How can an antibody grip a largely helical surface where leucines, a valine and a tryptophan lie among charged and polar side chains? It has to cover the nonpolar patches without depriving their polar neighbors of partners. The target posing this problem is the flagellar rod protein FlaI from Vibrio sp. 10N.286.49.B3, possibly a single domain of it.

Target sequence: MDELNQLRDLDHQLMTKLHQSEINSEEISVLVDTREQRLNSILSKLAQDPSLKSCPQWHEAVVRTKTLLELMESETQRAGQALVKYRHGNKSVQQYKKFL

Starting antibody Fv: VH: EVQLLESGPELVRLGASVKVSCKASGYTFTDGSIYWVKQSHGKSLEWIGYINVGKGKISYNQKFKGKATLTVDKSSSTAFMHLNSLTSEDSAVYYCARKLYDSDSGEEDYYWGQGTSVTVSS VL: DIVMTQAAPSVPVTPGESVSISCRSSKSFSLSLGLTLLYWFLQRPGQSPQLLIYRTSNRASGVPDRFSGSGSGTAFTLRISKVEAEDVGVYYCMQSLLDPATFGGGTKLDVK

The two are predicted to dock like this:
């Protein structure tokens, strides 16, 4: 519950920054890195308690993520390397997992 | 080695009840959850629900609320699923399963029982 | 409930060939680009299911590297290169991001 509220607050900050006329790529990079850390913590808690998926905040996070990913894709040019790394970082992690 | 051993096949009459057991071995039974899954003939798999053994927390798929009741006996390391008011639609193979998650590596796996056939006859 | 659709109920294959099995979800969802909680299971004849792929593209322990998973959005694929006779069985996709977790209808791999 608390982890999902922290993710929501983080995601609102990220959306706010992405809607600004001038995007600070260092701010985006920090928020993206923090988001990944919170997701890792959420996965660990989900493994301990699968009922986390039953709360409304879980569904809200899934819906919000779709919006966030679409916004990140549309704003890649303005946000520079931070959004490119986030989009391709997931692919890079997948490729490294295949190698490992 | 982790093993889940289910009880044998059941032939039961319409309107009766049945209790399927799932005996766990090869790990600390209170470390995690036991999931239950239904596989009807010619159909796919459906999650029924789970019971977290250590915390005693139970969650059901809405479709199975009122039909299935999940319990555990910690002293015998055995999980149970009770099905009531049986109809022909309850005829299926029922599995218990345990999900593994390694928090260091992020690796996942599932260990499954061998399945229990339940046949509801008129 | 999220509906998982495997359009092909069966796929014939000759040993040594490669095959792809498709799975489609009724809506797109994730917690990040690579966090979709999409799983692939194999059920060999007379056996319980076994996990092949977790979280879209990660092989479970002991699964040969001829099995690979991919996909995003609503479309996911399990690929089996150089199919072997032991690969016979029914392949199921499953999503577990939104409760209740739901399985596809299964695709039987018919190895000659």
């Amino acid at each position: 519950m608390d982890e999902l509220n922290q993710l929501r607050d983080l995601d609102h900050q990220l959306m706010t920054k992405l809607h600004q006329s001038e995007i600070n790529s260092e701010e985006i990079s920090v928020l993206v890195d923090t988001r990944e850390q919170r997701l890792n913590s959420i996965l660990s808690k989900l493994a301990q308690d699968p009922s986390l998926k039953s709360c409304p905040q879980w569904h809200e996070a899934v819906v919000r993520t779709k919006t966030l990913l679409e916004l990140m894709e549309s704003e890649t040019q303005r946000a520079g390397q931070a959004l490119v790394k986030y989009r391709h970082g997931n692919k890079s992690v997948q490729q490294y997992k295949k190698f490992l | 080695e982790v093993q889940l051993l289910e009880s044998g096949p059941e032939l039961v009459r319409l309107g009766a009840s049945v209790k399927v057991s799932c005996k766990a071995s090869g790990y600390t039974f209170t470390d995690g959850s036991i999931y239950w899954v239904k596989q009807s003939h010619g159909k796919s798999l459906e999650w029924i629900g789970y019971i977290n053994v250590g915390k005693g927390k139970i969650s059901y798929n809405q479709k199975f609320k009122g039909k299935a009741t999940l319990t555990v006996d910690k002293s015998s390391s055995t999980a149970f699923m009770h099905l009531n008011s049986l109809t022909s639609e309850d005829s299926a193979v029922y599995y218990c399963a345990r999900k593994l998650y390694d928090s260091d590596s992020g690796e996942e796996d599932y260990y499954w029982g061998q399945g229990t056939s339940v046949t509801v006859s008129s | 409930d999220i509906v998982m659709t495997q359009a092909a109920p069966s796929v014939p294959v000759t040993p040594g060939e490669s095959v792809s099995i498709s799975c489609r979800s009724s809506k797109s969802f994730s917690l990040s680009l690579g966090l979709t909680l999409l799983y692939w299971f194999l059920q060999r004849p007379g056996q319980s299911p076994q996990l092949l792929i977790y979280r879209t593209s990660n092989r479970a322990s002991g699964v040969p590297d001829r099995f690979s998973g991919s996909g995003s959005g609503t479309a996911f694929t399990l690929r089996i290169s150089k199919v072997e006779a032991e690969d016979v069985g029914v392949y199921y996709c499953m999503q577990s991001l939104l409760d209740p977790a739901t399985f596809g209808g299964g695709t039987k791999l018919d190895v000659k």

The structures are modeled, and every statement about binding is a prediction drawn from them, with nothing measured. Binder residues carry HC (heavy chain) or LC (light chain), and unlabeled residues belong to the target. Numbering is sequential along each chain.

At the start, LC leucines lie against Leu39, Leu43, Trp58 and Val62, LC Asp99 forms a salt bridge with Lys53, and the HC meets the stretch from Ser44 to Ser51. Each design is made from, and compared with, the best design so far.

## Design 1

What does LC L33P do in CDR-L1?

Prediction: The design ranks higher. LC Leu33 only grazes Leu69, whereas the proline rests against Leu69, Gln95, Tyr96 and Phe99. Its ring restricts the backbone and may hold the loop in a shape that suits this mostly nonpolar patch. The mutation is carried forward.

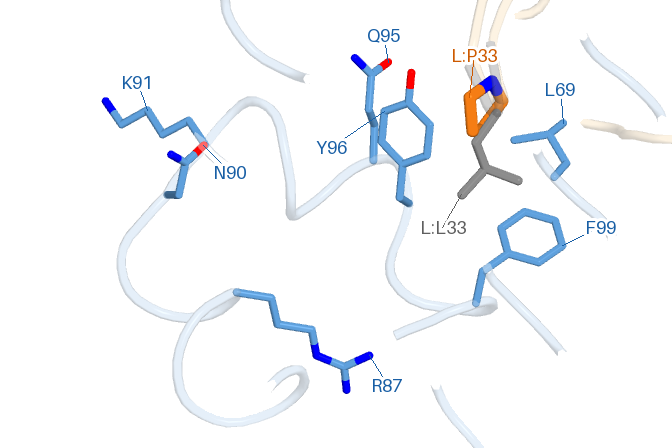
LC L33P is shown near Leu69, Gln95, Tyr96 and Phe99, with the old side chain gray, the new one orange and target residues blue. In every panel, a dashed line is a polar contact in that particular model; the text follows the consensus of the predictions, so the two can differ.

## Design 2

How does HC Y35R, in CDR-H1, fare?

Prediction: It is predicted to bind far more weakly. HC Tyr35 lies against Pro50, while the arginine instead hydrogen-bonds to the Ala47 backbone. The pose shifts, separating LC Leu31 from Ala61 and Val62, and LC Pro33 from Gln95. Aromatic rings pair well with proline, and the new bond probably cannot replace that fit.

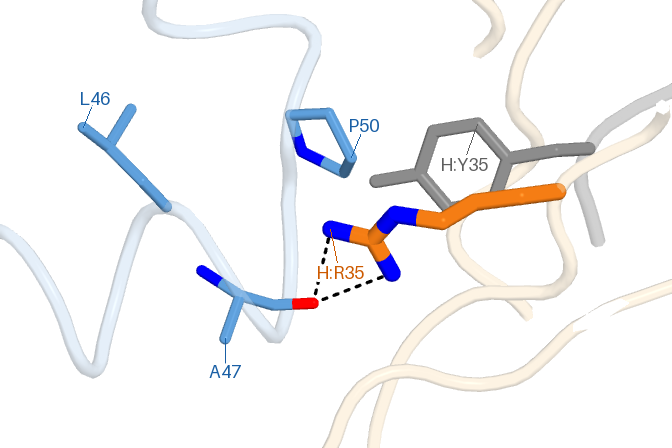
HC Y35R is shown with Leu46, Ala47 and Pro50.

## Design 3

What follows from HC G32D/Y35H with LC P33I?

Prediction: This design ranks far lower. In CDR-H1, HC Asp32 loses glycine's faint contact with Gln48, and the smaller ring of HC His35 scarcely reaches Pro50. LC Ile33 keeps Leu69 but trades its other partners for Met72 and Leu100. Poorer cover of Pro50 may contribute, though the three effects cannot be separated.

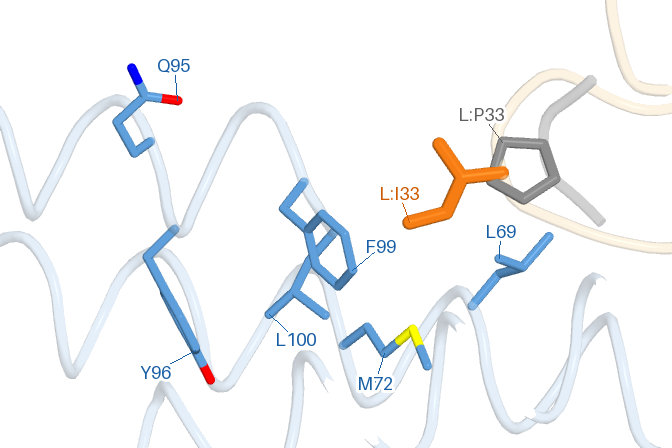
LC P33I is shown with Leu69, Met72, Phe99 and Leu100.

## Design 4

Where does HC Y50I with LC S96Q rank?

Prediction: It ranks far lower. HC Tyr50, in CDR-H2, touches Pro50 and Ser51 and hydrogen-bonds to the Ser51 backbone. Isoleucine, lacking both ring and hydroxyl, retains only Pro50. In CDR-L3, LC Gln96 preserves serine's backbone bond to Lys53. The tyrosine is the more visible loss, but neither mutation is tested alone.

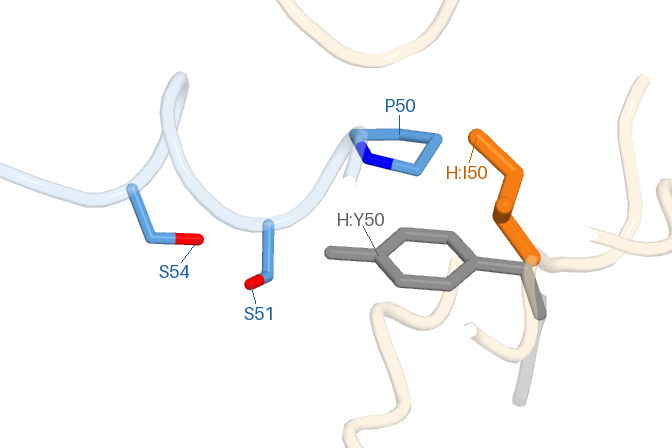
HC Y50I is shown with Pro50, Ser51 and Ser54.

## Design 5

What is the effect of HC Y101F/G106H in CDR-H3?

Prediction: The design is predicted to bind more tightly. HC Phe101 covers Leu43, Ser44 and Ala47 just as tyrosine does, so the hydroxyl seems dispensable. HC His106 reaches Asn40, where glycine has no stable contact. Elsewhere, LC Ser32 gains a hydrogen bond to Glu36, while LC Leu31 and LC Pro33 lose some packing. Both mutations are carried forward, their separate shares unknown.

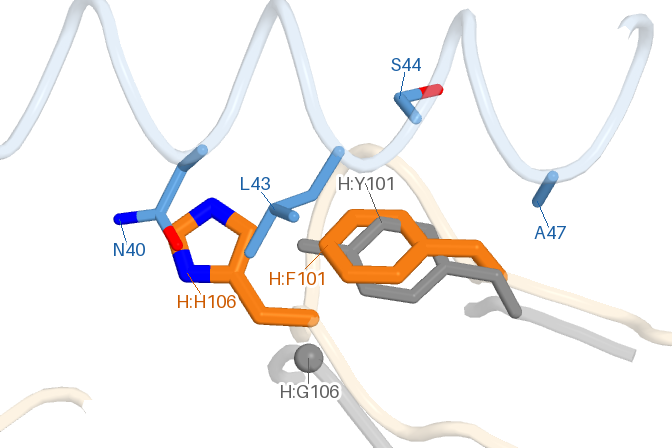
HC Y101F/G106H is shown with Asn40, Leu43, Ser44 and Ala47.

## Design 6

How does HC S103D, also in CDR-H3, compare?

Prediction: It ranks about the same. Serine only brushes Ser44, and aspartate hydrogen-bonds to it. The cost of drawing a carboxylate out of water may cancel that gain. The mutation is not kept.

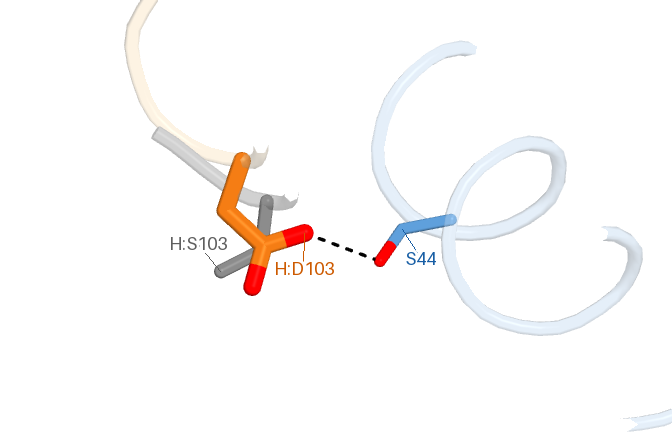
HC S103D is shown beside Ser44.

## Design 7

What happens with HC N52V/S103D and LC L35M?

Prediction: The rank is essentially unchanged. In CDR-H2, HC Val52 stays against Asp49 but lacks asparagine's bond to the Gln48 backbone. HC Asp103 again bonds to Ser44, and LC Met35, in CDR-L1, covers Leu39 and Leu43 as leucine does. Gains and losses may offset each other, and none of the mutations is adopted here.

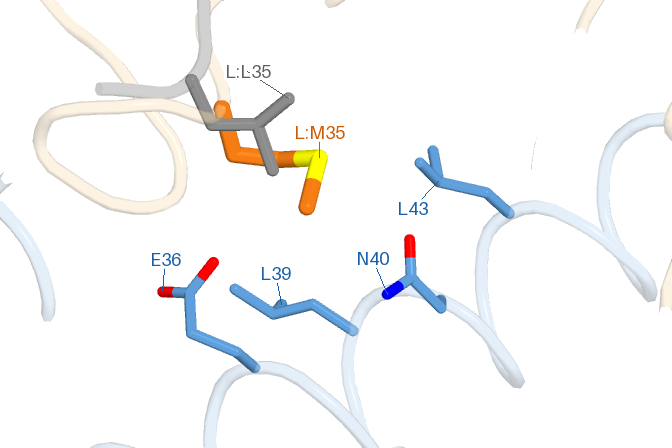
LC L35M is shown with Glu36, Leu39, Asn40 and Leu43.

## Design 8

What comes of HC Y35I/F101M with LC L98Y?

Prediction: This design is predicted to bind far worse. HC Ile35 loses Pro50, and HC Met101 holds Leu43 and Ser44 but gives up Ala47. LC Tyr98, in CDR-L3, meets Val62 as leucine does. Losing Pro50 echoes Designs 2 and 3, although the other mutations may share the blame.

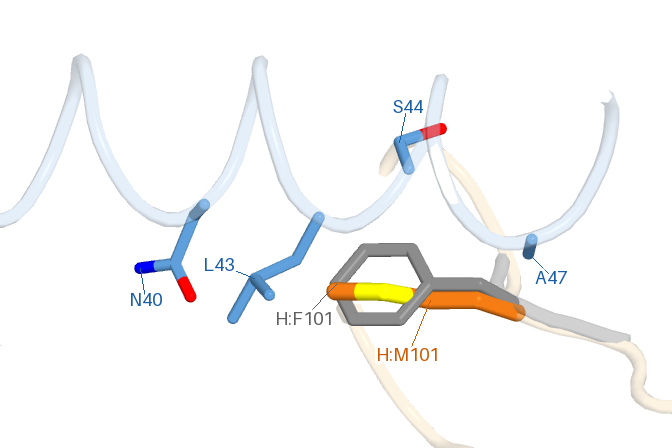
HC F101M is shown with Asn40, Leu43, Ser44 and Ala47.

## Design 9

What does HC F101T do alone?

Prediction: It ranks lower. Threonine reaches Ala47 but neither Leu43 nor Ser44, and HC Ser33 loses its bond to the Gln48 backbone. A short polar side chain apparently cannot span this helical face as a phenyl ring does.

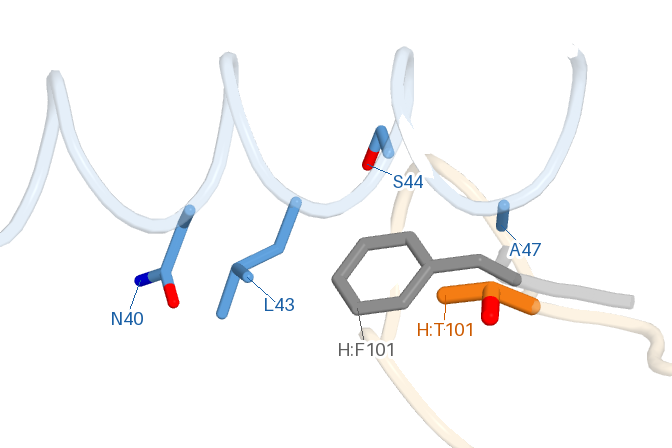
HC F101T is shown with Asn40, Leu43, Ser44 and Ala47.

## Design 10

How does HC N52V/K99L with LC L35M fare?

Prediction: It is predicted to bind better. HC Val52 again keeps Asp49 and forgoes the Gln48 bond. HC Leu99, in CDR-H3, sits against Ala47 as lysine does, while LC Met35 leaves Leu43 and only skims Leu39. These contacts do not explain the gain. Design 7 shares two of the mutations without improving, which hints that an uncharged side chain beside Ala47 helps, but HC K99L is never tested alone. All three are carried forward.

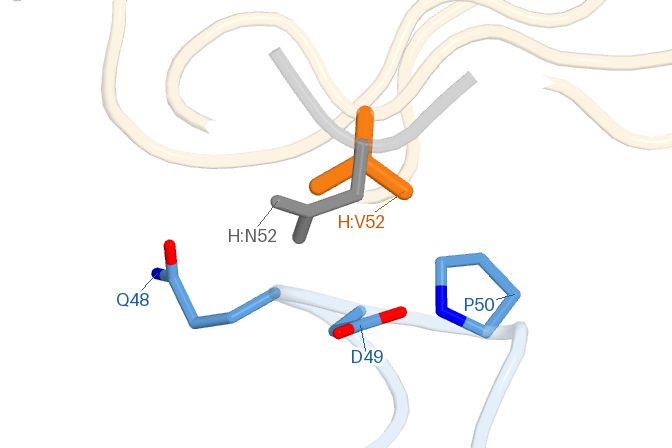
HC N52V is shown with Gln48, Asp49 and Pro50.

## Design 11

Where does LC T36S/A101D rank?

Prediction: It stays about level with the best design so far. Neither threonine nor serine at LC position 36, in CDR-L1, engages the target steadily. In CDR-L3, LC Asp101 replaces a noncontacting alanine and forms a salt bridge with Lys53. That lysine already pairs with LC Asp99, so another acid may add little. Neither mutation is kept.

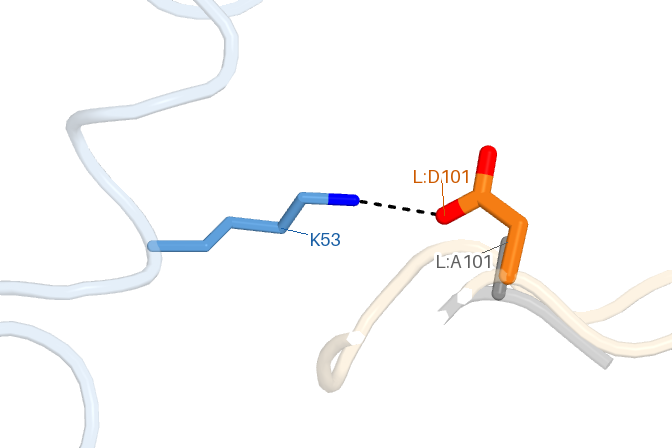
LC A101D is shown beside Lys53.

## Design 12

What results from HC S103D/D109T with LC T56A?

Prediction: It is predicted to bind about as well. HC Asp103 bonds to Ser44 once more, while HC Phe101 slips off Ala47. HC position 109 (CDR-H3) and LC position 56 (CDR-L2) have no lasting target contact before or after. The added bond again brings no evident benefit, and the set is dropped.

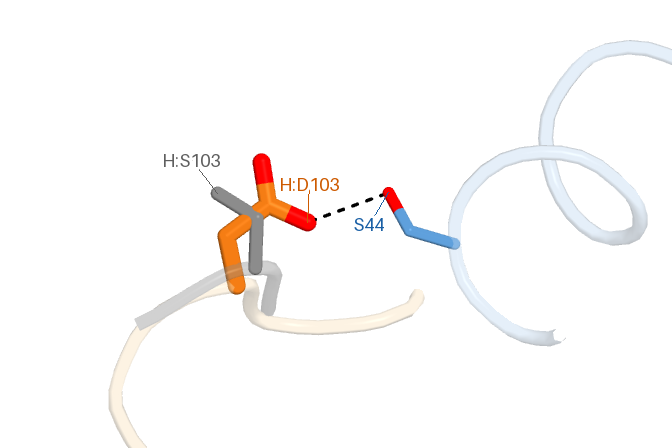
HC S103D is shown with Ser44.

## Design 13

What does HC G32N/V52Y do?

Prediction: The design ranks lower. HC Gly32 hydrogen-bonds to Gln48 through its backbone, whereas asparagine merely grazes that residue. HC Tyr52 adds Gln48 to valine's contact with Asp49, but the salt bridge from HC Lys55 to Asp49 disappears. Extra bulk at either position may disturb these polar contacts.

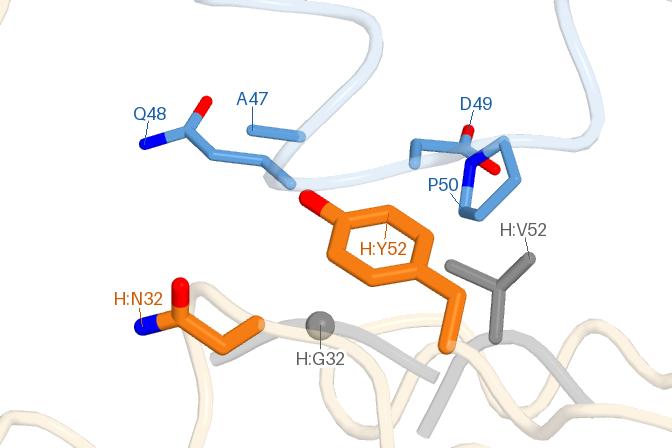
HC G32N/V52Y is shown with Ala47, Gln48, Asp49 and Pro50.

## Design 14

How does HC G32R compare on its own?

Prediction: It is predicted to bind more weakly. Arginine brushes Ala47 and Gln48, and the backbone bond to Gln48 is gone, though LC Met35 gains packing against Leu39 and Leu43. Glycine's small size or flexibility probably lets the loop approach closely enough to bond.

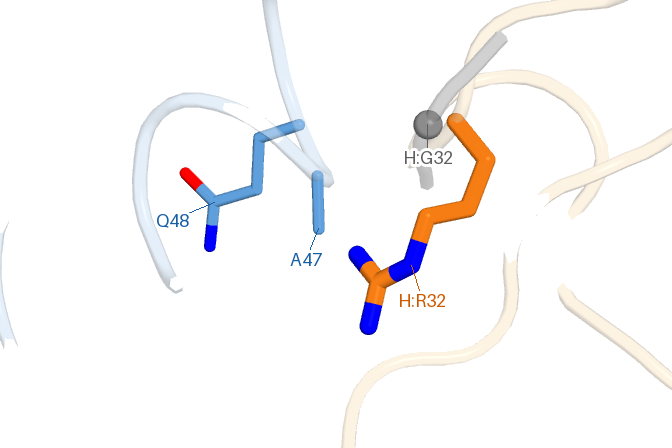
HC G32R is shown with Ala47 and Gln48.

## Design 15

What follows from HC F101K/S103H with LC L37M?

Prediction: This design ranks far lower. HC Lys101 keeps the ring's partners and adds a hydrogen bond to Ser44. HC His103, like serine, hardly meets Ser44, and LC Met37, in CDR-L1, stays on Leu43. The contacts leave the drop unexplained, though placing a charge against Leu43 and Ala47 is one plausible cost.

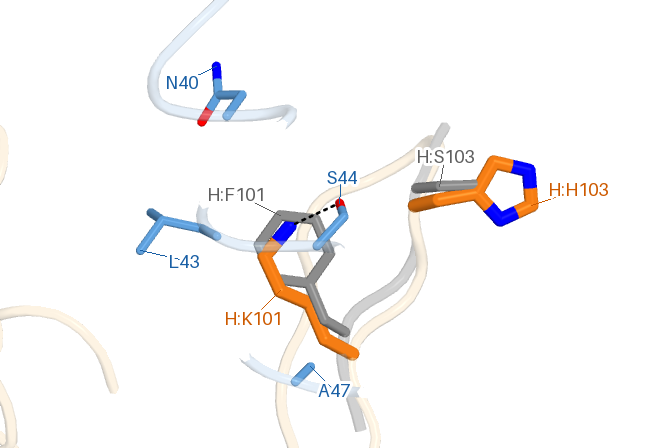
HC F101K/S103H is shown with Asn40, Leu43, Ser44 and Ala47.

## Design 16

What is the effect of LC L37V/R55I?

Prediction: The design is predicted to bind much worse. The shorter LC Val37 almost loses Leu43, while LC Ile55, in CDR-L2, contacts it as arginine does. Hydrogen bonds from HC Gly32 and HC Ser33 to Gln48, and from HC His106 to Asn40, also vanish. Repacking around Leu43 may therefore alter how the HC sits.

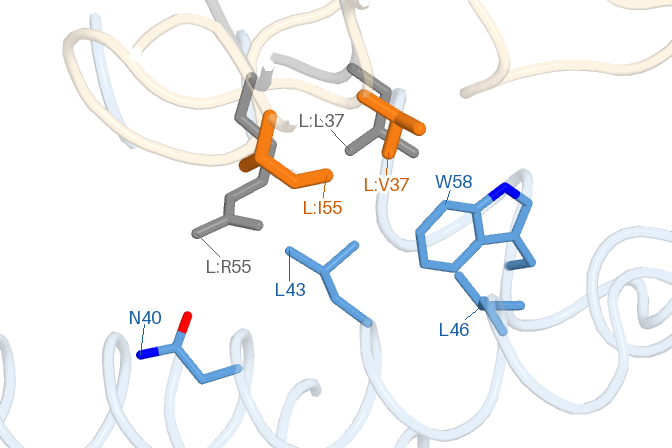
LC L37V/R55I is shown with Asn40, Leu43, Leu46 and Trp58.

## Design 17

How does HC G32P/Y50R with LC L31E fare?

Prediction: It ranks far lower, and its placement is too uncertain to assign new contacts. Beforehand, HC Gly32 bonds to Gln48, HC Tyr50 holds Pro50 and Ser51, and LC Leu31, in CDR-L1, lies against Leu39 and Trp58 with its backbone bonded to Arg35. Proline removes a backbone hydrogen-bond donor and the other mutations put charges at packing sites, so any could be responsible.

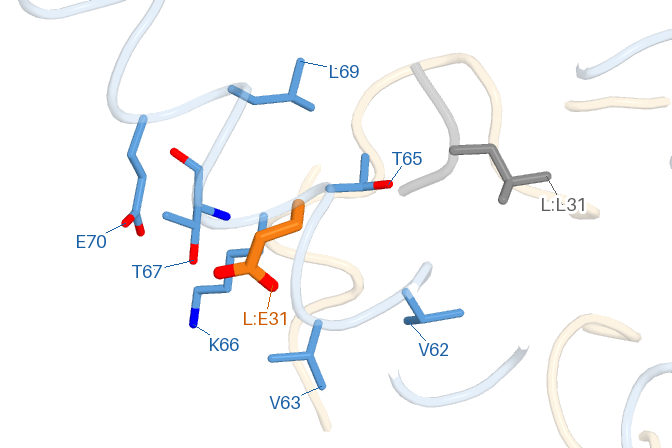
LC L31E, laid onto the earlier design's pose, is shown with Val62, Thr65, Lys66 and Leu69.

## Design 18

What happens with LC L37H/S96G/L97N?

Prediction: It is predicted to bind far more weakly, and no reliable bound arrangement emerges. In the best design so far, LC Leu37 covers Leu43, the LC Ser96 backbone bonds to Lys53, and LC Leu97 nestles against Trp58 and Val62. Polar replacements probably suit these nonpolar surfaces poorly, and glycine may loosen CDR-L3.

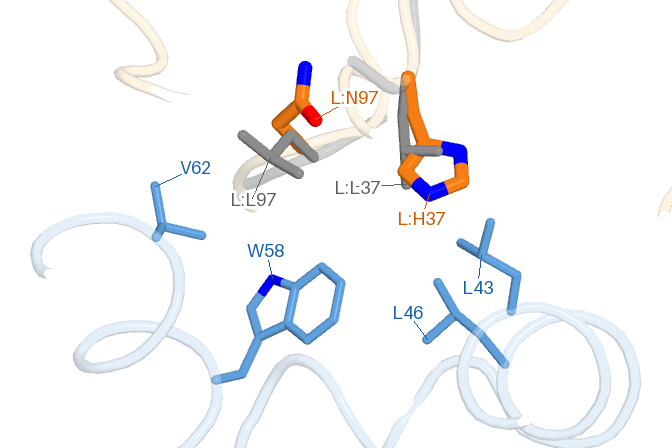
LC L37H/L97N, laid onto the earlier design's pose, is shown with Leu43, Leu46, Trp58 and Val62.

## What this target wants

Design 10 is the best overall, carrying HC N52V/K99L/Y101F/G106H and LC L33P/L35M. It ranks far higher than the start, and its interface is predicted with confidence.

Final sequence: VH: EVQLLESGPELVRLGASVKVSCKASGYTFTDGSIYWVKQSHGKSLEWIGYIVVGKGKISYNQKFKGKATLTVDKSSSTAFMHLNSLTSEDSAVYYCARLLFDSDSHEEDYYWGQGTSVTVSS VL: DIVMTQAAPSVPVTPGESVSISCRSSKSFSLSPGMTLLYWFLQRPGQSPQLLIYRTSNRASGVPDRFSGSGSGTAFTLRISKVEAEDVGVYYCMQSLLDPATFGGGTKLDVK

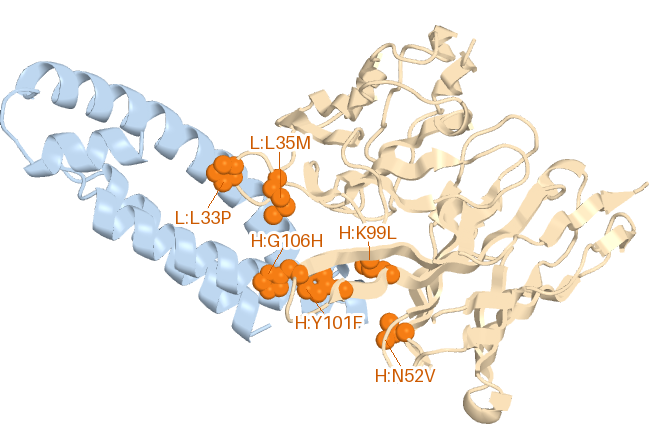
The whole final complex is shown with the target pale blue, the binder pale orange and side chains that differ from the start as orange spheres.

The predictions favor nonpolar cover for the helices: a phenyl ring at HC position 101 across Leu43, Ser44 and Ala47, and leucines at LC positions 31, 37 and 97 against Leu39, Leu43, Trp58 and Val62. Support for those leucines comes only from combined mutations. LC Pro33, beside Leu69, helps on its own, whereas HC Val52, HC Leu99, HC His106 and LC Met35 are favored as members of sets.

Around Gln48 to Ser51, the predictions favor tyrosines at HC positions 35 and 50 against Pro50, and glycine at HC position 32. The modeled salt bridges join HC Lys55 and HC Lys57 to Asp49, and LC Asp99 to Lys53, while further polar bonds to Ser44 or Lys53 bring no clear gain. The predictions argue against adding a side chain at HC position 32, shrinking the aromatic contacts, or putting charged or polar groups against the nonpolar patches.